# Mutating a nanobody against a bacterial polyketide cyclase

The surface this nanobody covers on its target, a bacterial polyketide cyclase, spans strands, loops and a helix, and mixes greasy side chains with acidic ones. All structures and outcomes here are computed predictions of the interface, not measurements.

Target: MMQVQHVSRYIHRSPSEVQAFAANPANLPQWAAGLAGSEVTRDGERWLATAPFGRVSIRFCADNPFGVMDHDVELEDGTLFHNPMRVVPNGEGSELTFTLFRQADMSDEQFAADRQAVENDLETLKALLEGPAATSES

Starting nanobody: QVQLVESGGGLVQAGGSLRLSCAASGSILSFGAMGWYRQAPGKERELVAAIRISNGRTYYADSVKGRFTISRDNAKNTVYLQMNSLKPEDTAVYYCAARGVRNLPAYWGQGTQVTVSS

Modelled complex:
Amino acid sequence: MMQVQHVSRYIHRSPSEVQAFAANPANLPQWAAGLAGSEVTRDGERWLATAPFGRVSIRFCADNPFGVMDHDVELEDGTLFHNPMRVVPNGEGSELTFTLFRQADMSDEQFAADRQAVENDLETLKALLEGPAATSES
Amino acid sequence: QVQLVESGGGLVQAGGSLRLSCAASGSILSFGAMGWYRQAPGKERELVAAIRISNGRTYYADSVKGRFTISRDNAKNTVYLQMNSLKPEDTAVYYCAARGVRNLPAYWGQGTQVTVSS
């Protein structure tokens, strides 16, 4: 059993708008700071986020109408992260939830830093989606 | 905000050894991993060796396995690369890097030149 935290944000956009943006791997560098500056390209059933200093591979769950945006990220050293993400209706907007799992070898300092990074990423995503004309890449 | 400073590069004859050091300006305990990348002229930067901060597990590129050893000293916030049996093809600028637990490397040193003459 892994320690878990759920991180969420209200986004004043429809669930379908949130899912369309956040489930598109090409948009990840705009809001996931750990992928900032990378170029995202399709490679078969996966996506590669490539920068001059490294690359990661990304697999998203199948397209769906249920607000499921689960994805796996594999780092160059083979470390694999499963990132469950969900969007559901909340009033006239949406509630977006990220489930953060503590890897078995994470220290308290690492887990706290990882949670803070996810908090910041979701705030960036909220700001992008709620700001003037978010760029569609779908 | 953490700054990384490499040292220990230089000119060495083939078959020789060098030890690179990377000193962090602050605690490394929140990082997921630290490691060494290298870039030869006209080539892409490649991962050479990495060490996971939580448990000390190491990774090595195939081209350096058995010759290079990465280690760390958490109390000094320093990571080392011991390079033995150096070959001319090891000539490159060597960069220290650090990443969070789920990120691409986000913190980079300035690089230190390693030149291996035949």

Numbering runs sequentially along each chain, without an antibody scheme. At the start, the binder's CDR1 loop meets target Glu109 and Gln110, while CDR2 reaches Thr79 and Asp105. CDR3 stretches from target Gly34 to Phe81 and Asp114, and the framework rests on Phe53.

Mutations are always in the binder. Each variant is compared with the reference, the best design so far, and its mutations are kept only if it becomes the new reference.

## L29M

What happens when CDR1's Leu29 becomes methionine?

Result: Predicted binding is essentially unchanged. Either side chain only grazes target Ser107, Glu109 and Gln110, so exchanging one greasy group for another seems to offer this polar patch nothing new.

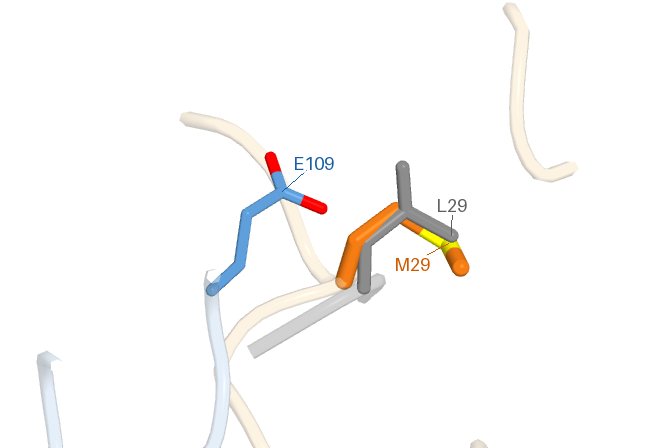
L29M beside target Glu109, with the old side chain gray, the new one orange and target residues blue. Only one of the repeated predictions is pictured each time, with dashes for its possible hydrogen bonds; only those that persist from model to model count as bonds in the text.

## S54Y/R102W

How do tyrosine at CDR2 position 54 and tryptophan at CDR3 position 102 fare?

Result: The variant is a far poorer predicted binder, with no reliable pose. In the reference, Ser54 hydrogen-bonds to target Asp105, while Arg102 packs on Phe81, hydrogen-bonds to Asn83 and forms a salt bridge with Asp114. Tryptophan cannot supply that charge, though either mutation could be responsible.

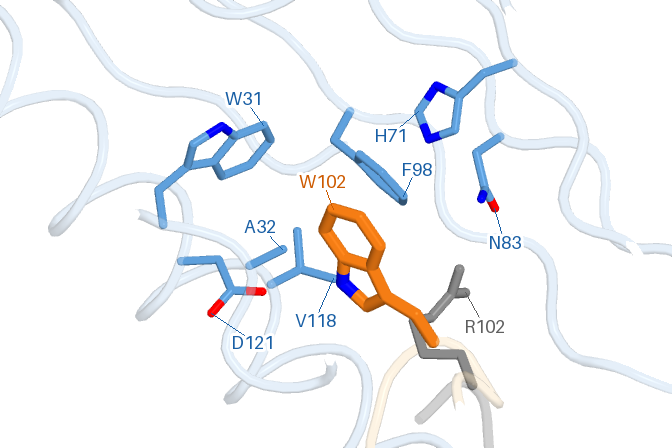
R102W with target residues including Trp31, Asn83 and Phe98.

## S54G/N55S

What follows from shrinking CDR2's Ser54 to glycine and Asn55 to serine?

Result: This is a predicted gain, and the variant becomes the reference. Position 54 gives up its hydrogen bond to target Asp105, but Ser55 packs on that residue, where Asn55 had no stable contact. Binder Leu47 and Tyr59 gain packing on target Glu76 and Asp77, while Leu104 loses contacts with Gly34 and Leu35. Smaller residues may let the loop settle differently.

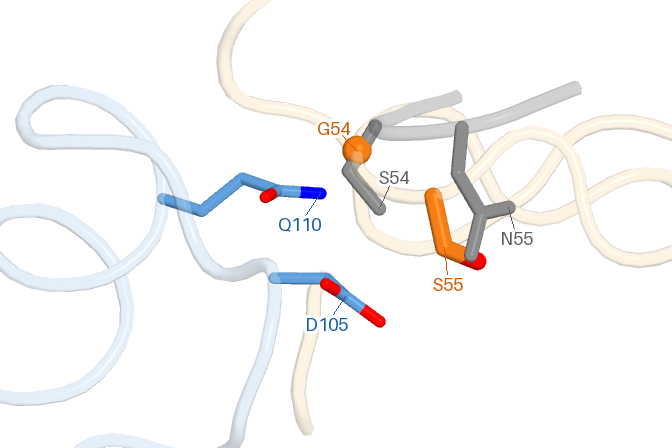
S54G/N55S with target Asp105 and Gln110.

## L29S

How does serine compare with leucine at position 29?

Result: The calculation favors it, making this the new reference. Leucine only brushed target Glu109, whereas serine hydrogen-bonds to it, and the backbone of binder Ile53 gains a hydrogen bond to Gln110. A small hydroxyl plausibly suits the carboxylate better than leucine or methionine does.

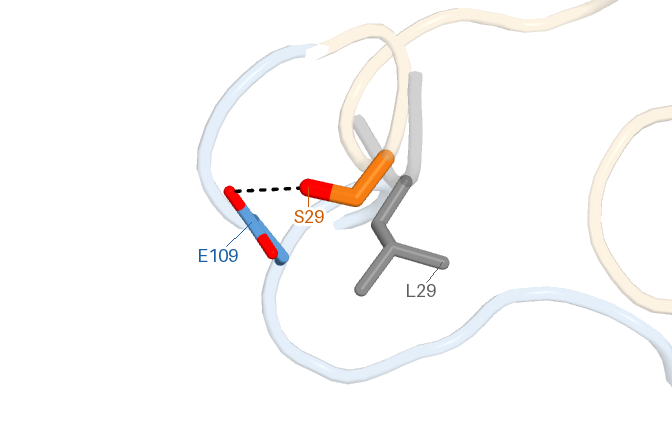
L29S beside target Glu109.

## Y59P/V101R

What comes of proline at CDR2 position 59 with arginine at CDR3 position 101?

Result: The predicted loss is large. Val101 packed on target Phe81, Gln110 and Asp114; arginine keeps Asp114 and touches Met106, but leaves the others. A long, charged chain may fit poorly against the aromatic ring. Pro59 still contacts target Asp77, although it could strain the binder's backbone.

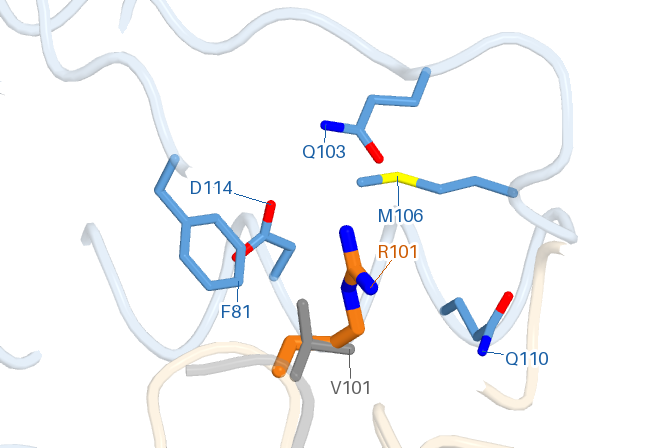
V101R with target Phe81, Met106, Gln110 and Asp114.

## A98L/N103T

What if CDR3's Ala98 becomes leucine and Asn103 becomes threonine?

Result: The variant is a much better predicted binder and takes over as the reference. The local contacts do not explain why: Leu98 has no lasting target contact, and Thr103 keeps packing on target Gly34 but loses asparagine's backbone hydrogen bond there and its contact with Phe53.

The gains appear in the framework, where binder Tyr37 packs on target Gly54 and hydrogen-bonds to Glu76, and binder Glu44 forms a salt bridge with target Arg55. The pair may reshape CDR3 so that the framework sits better.

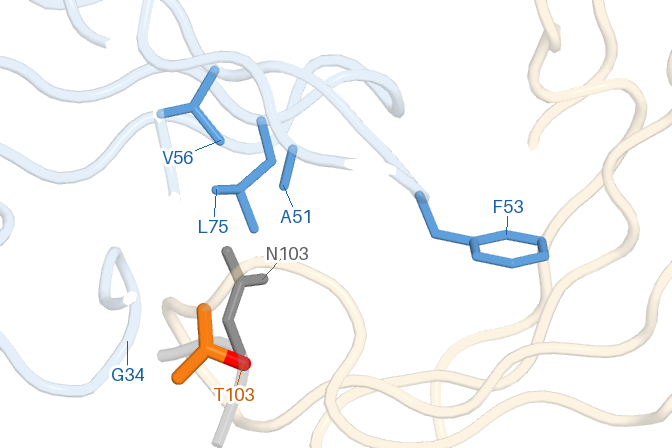
N103T with target Gly34, Phe53 and nearby residues.

## R102D/T103D

How does the design respond to aspartates at CDR3 positions 102 and 103?

Result: It is strongly disfavored by the calculation, and no dependable pose emerges. Thr103's former partner, target Gly34, offers no balancing charge, and Arg102's partner, Asp114, is itself negative. Repulsion is a reasonable suspicion.

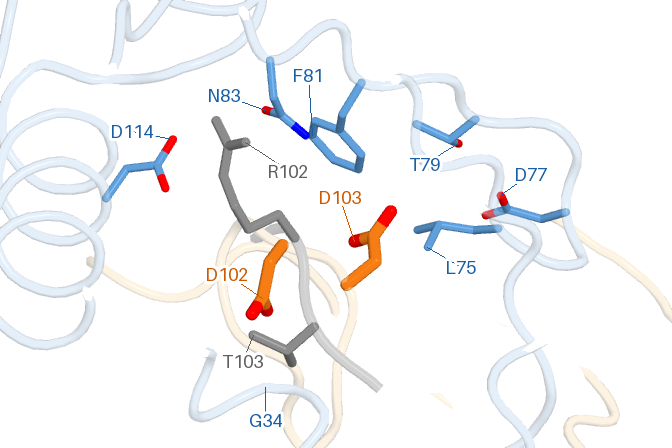
R102D/T103D with target residues including Gly34, Asn83 and Asp114.

## F31S/P105A

What is the effect of serine for CDR1's Phe31 and alanine for CDR3's Pro105?

Result: A large predicted loss accompanies a shifted pose. The backbone hydrogen bond from position 31 to target Gln110 disappears, and position 105 moves from target Phe53 to Ala117. The framework's links to Glu76 and Arg55 also break. The original rings may help hold their loops in shape.

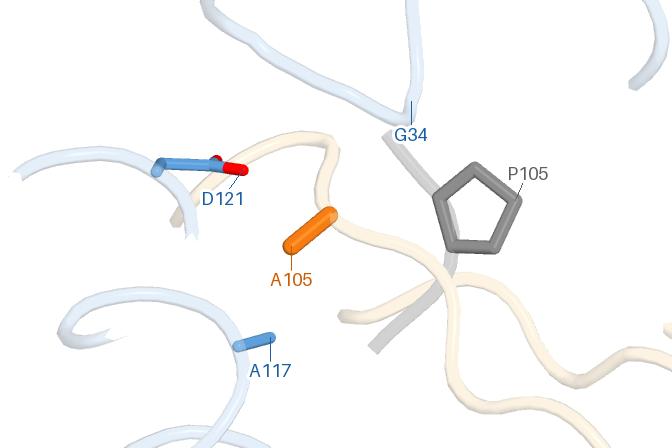
P105A with target Gly34, Ala117 and Asp121, the old binder overlaid on the new pose.

## V101E/L104H

Where do glutamate at 101 and histidine at 104 leave CDR3?

Result: They make a much poorer predicted binder. Glu101 leaves target Phe81 and Gln110 while remaining against the like-charged Asp114. Leu104 had a backbone hydrogen bond with target Gly34 and packed on Leu35, Gly54, Arg55 and Val56; histidine lies on Ala33 instead. Both sites seem to suit nonpolar side chains.

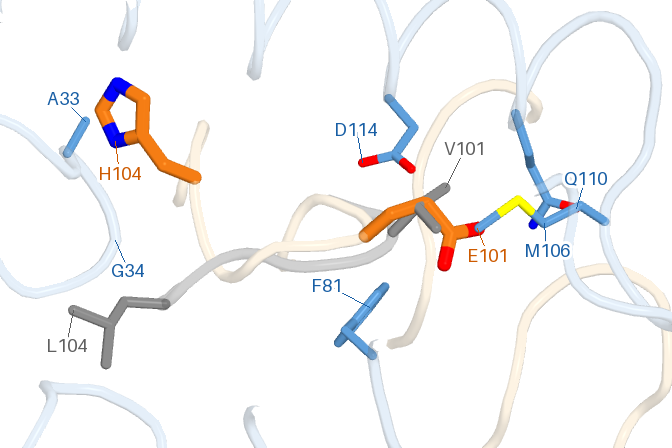
V101E/L104H with target Ala33, Gly34, Phe81 and Asp114, the old binder overlaid on the new pose.

## S29D/V101Y

How do aspartate at 29 and tyrosine at 101 compare with serine and valine?

Result: The calculation strongly disfavors them. Asp29 replaces the hydrogen bond to target Glu109 with a close approach of like charges. Tyr101 keeps Phe81 and Met106 and hydrogen-bonds to Asp105, but loses Gln110 and Asp114. Repulsion and excess bulk could both contribute.

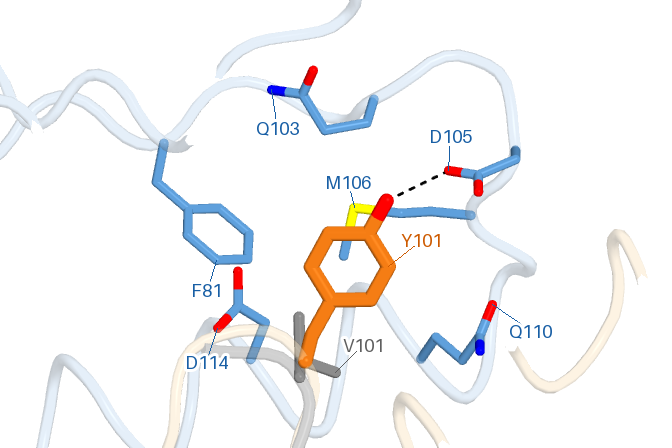
V101Y with target Phe81, Asp105, Gln110 and Asp114.

## S55F

What does phenylalanine do in place of CDR2's Ser55?

Result: There is no clear predicted gain or loss, so serine stays. Serine hydrogen-bonds to target Asp105 and packs on it, while phenylalanine only packs. That hydrogen bond appears dispensable, or the ring compensates for it.

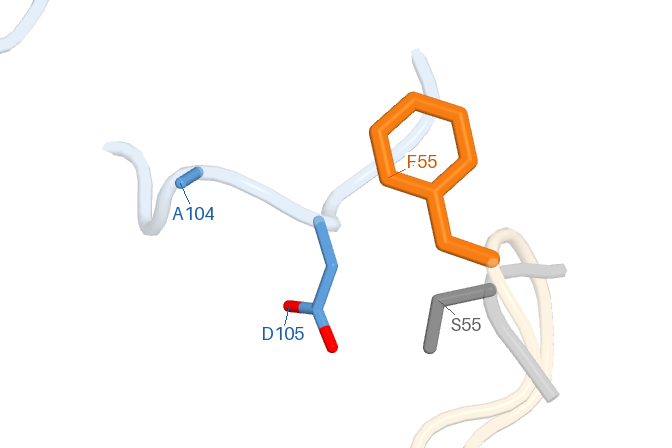
S55F beside target Ala104 and Asp105.

## R102A/L104F

What happens with alanine at 102 and phenylalanine at 104?

Result: The outcome is a large predicted loss. Phe104 keeps leucine's contacts and adds target Ser38, Ala49 and Phe53. Ala102 still touches Phe81 but loses Asn83 and Asp114. The missing arginine is a likely cause, though the larger ring might also disturb the framework, where binder Arg45 and Tyr95 leave target Phe53.

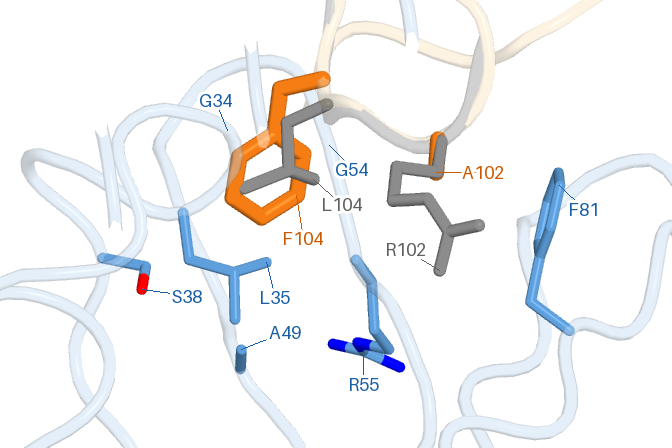
R102A/L104F with target residues including Leu35, Ser38, Ala49 and Phe81.

## A50P/L104Y

How does proline at CDR2 position 50 combine with tyrosine at 104?

Result: The variant is a poorer predicted binder. Position 50 only skims target Asp77 before and after. Tyr104, like histidine, gives up leucine's contacts and rests on target Ala33. Since phenylalanine stayed in place, polarity may matter more than size here, although proline's share is unknown.

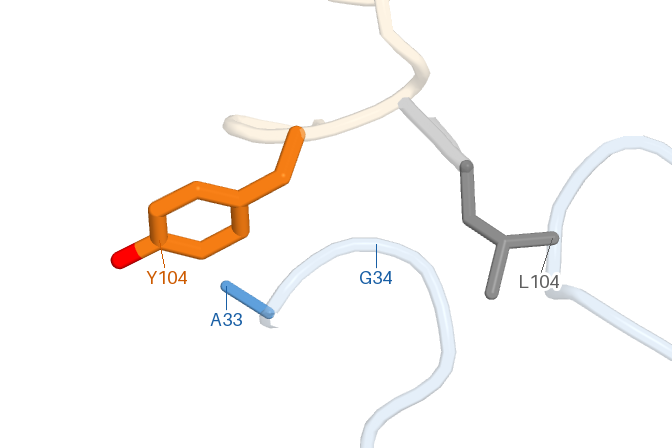
L104Y with target Ala33 and Gly34, the old binder overlaid on the new pose.

## S55R/T103W

What do arginine at 55 and tryptophan at 103 bring?

Result: They bring a large predicted loss. The new arginine packs on target Asp105 without a salt bridge or serine's hydrogen bond. Trp103 spreads from target Gly34 onto Ala32 and Leu35, while binder Tyr37 and Tyr95 lose packing on target Gly54 and Phe53. Added bulk may cost more elsewhere than it gains locally.

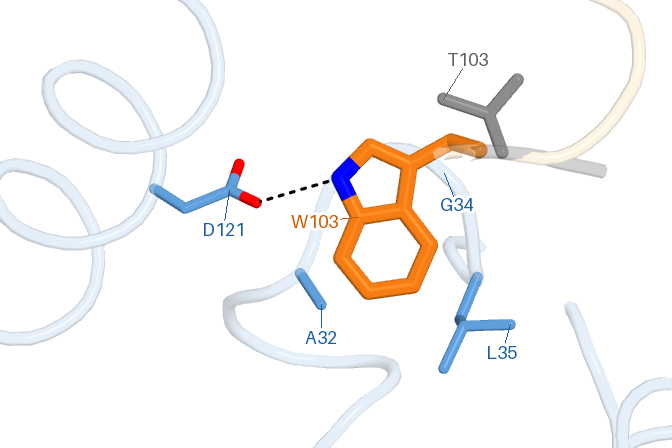
T103W with target Ala32, Gly34, Leu35 and Asp121.

## Y59E/R102Q

What changes with glutamate at 59 and glutamine at 102?

Result: The pair is heavily disfavored by the calculation, and the pose moves. Gln102 finds hydrogen bonds to target Gln103 and the backbone of Phe101, but lacks the Asp114 salt bridge and the bond to Asn83. Glu59 puts an acid against target Asp77. Neutral hydrogen bonds may not replace a charge pair, though both mutations are suspects.

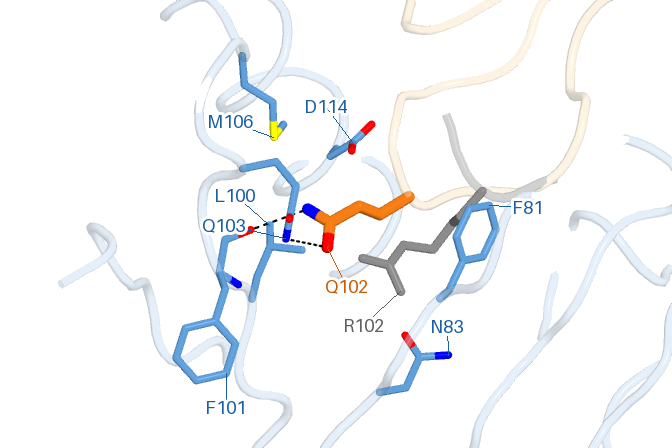
R102Q with target Phe81, Asn83, Phe101, Gln103 and Asp114.

## S55T/R99Q

How do threonine at 55 and glutamine for CDR3's Arg99 perform?

Result: The variant is a far poorer predicted binder. Arg99 packed on target Leu75 and formed a salt bridge with Asp77; glutamine merely grazes Leu75. Binder Arg52 switches to Asp77, giving up Thr79 and Asp105. Thr55 loses serine's hydrogen bond, but S55F tolerated that, so the lost charge is the likelier cause.

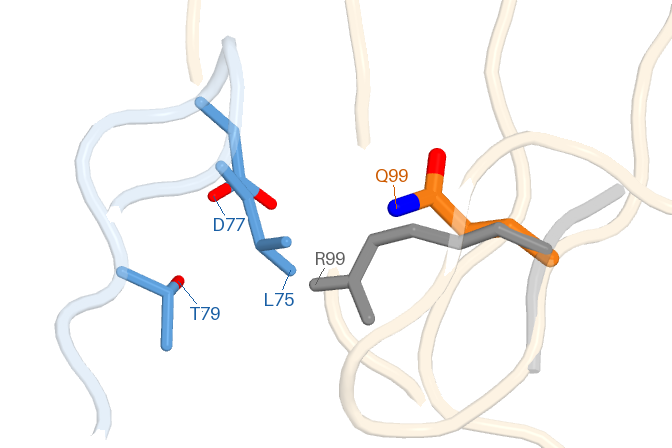
R99Q with target Leu75, Asp77 and Thr79.

## G32T/Y59F

What follows when CDR1's Gly32 becomes threonine and Tyr59 becomes phenylalanine?

Result: A large predicted loss follows, which the local contacts do not explain. Position 32 still brushes target Gln110, and position 59 still packs on Asp77. Framework contacts with target Phe53, Gly54 and Arg55 are lost, perhaps because replacing glycine alters the binder's backbone.

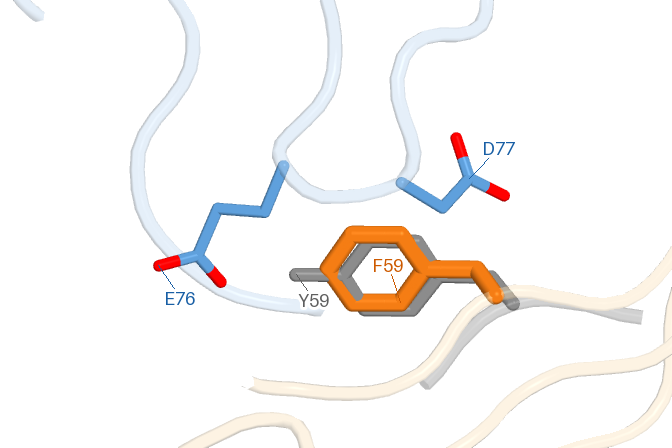
Y59F beside target Glu76 and Asp77.

## S29Y/R99Y

What is the outcome of tyrosines at 29 and 99?

Result: The calculation strongly disfavors this variant. Tyr29 loses the hydrogen bond to target Glu109, and Tyr99 makes no stable contact in place of arginine's hold on Leu75 and Asp77. Binder Arg52 again pairs with Asp77, suggesting that this acid attracts a replacement positive partner.

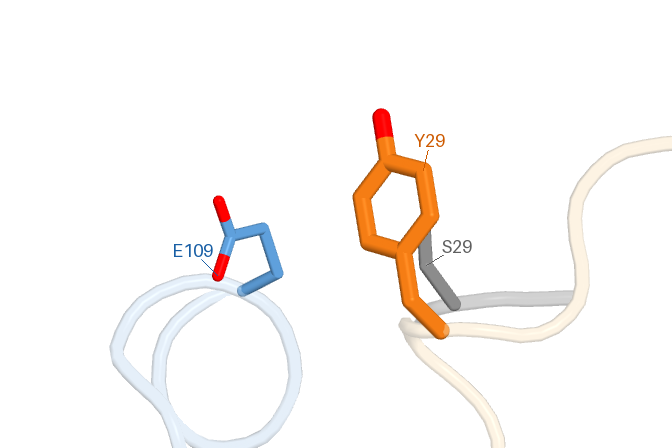
S29Y beside target Glu109.

## The final design

The best design carries L29S/S54G/N55S/A98L/N103T. It is a far better predicted binder than the starting nanobody, and its interface is modelled with confidence.

Final nanobody: QVQLVESGGGLVQAGGSLRLSCAASGSISSFGAMGWYRQAPGKERELVAAIRIGSGRTYYADSVKGRFTISRDNAKNTVYLQMNSLKPEDTAVYYCALRGVRTLPAYWGQGTQVTVSS

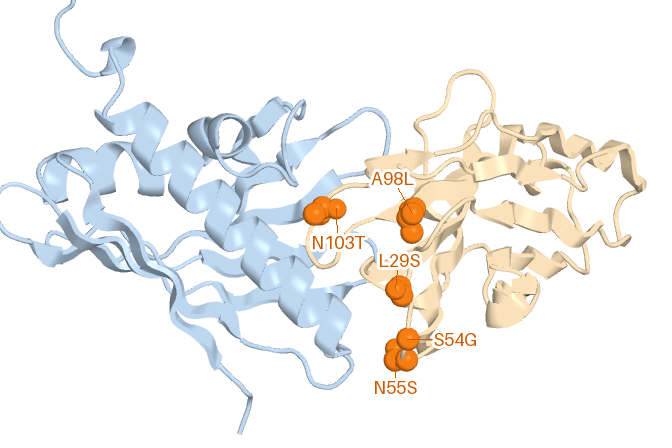
The final complex, with the target pale blue, the binder pale orange and side chains that differ from the start as orange spheres.

## What this target wants from a binder

The predictions favor positive partners for the target's acids: binder Arg102 at Asp114, Arg99 at Asp77 and Arg52 at Asp105. Beside target Glu109, they favor a small hydrogen-bond donor, serine, at position 29.

They also favor compact nonpolar residues, with binder Val101 against target Phe81 and Met106, and Leu104 against Leu35 and Val56. Binder Tyr37, Arg45, Tyr95, Pro105 and Trp108 pack around target Phe53, while binder Glu44 pairs with target Arg55. The combinations Gly54/Ser55 and Leu98/Thr103 are favored as pairs, although position 55 also accepts phenylalanine.

The calculations argue against removing the CDR3 arginines, placing acids beside target acids, putting polar rings at 104, or adding charge or bulk at 101 and 103. These warnings come from paired mutations, so each position's share remains an inference.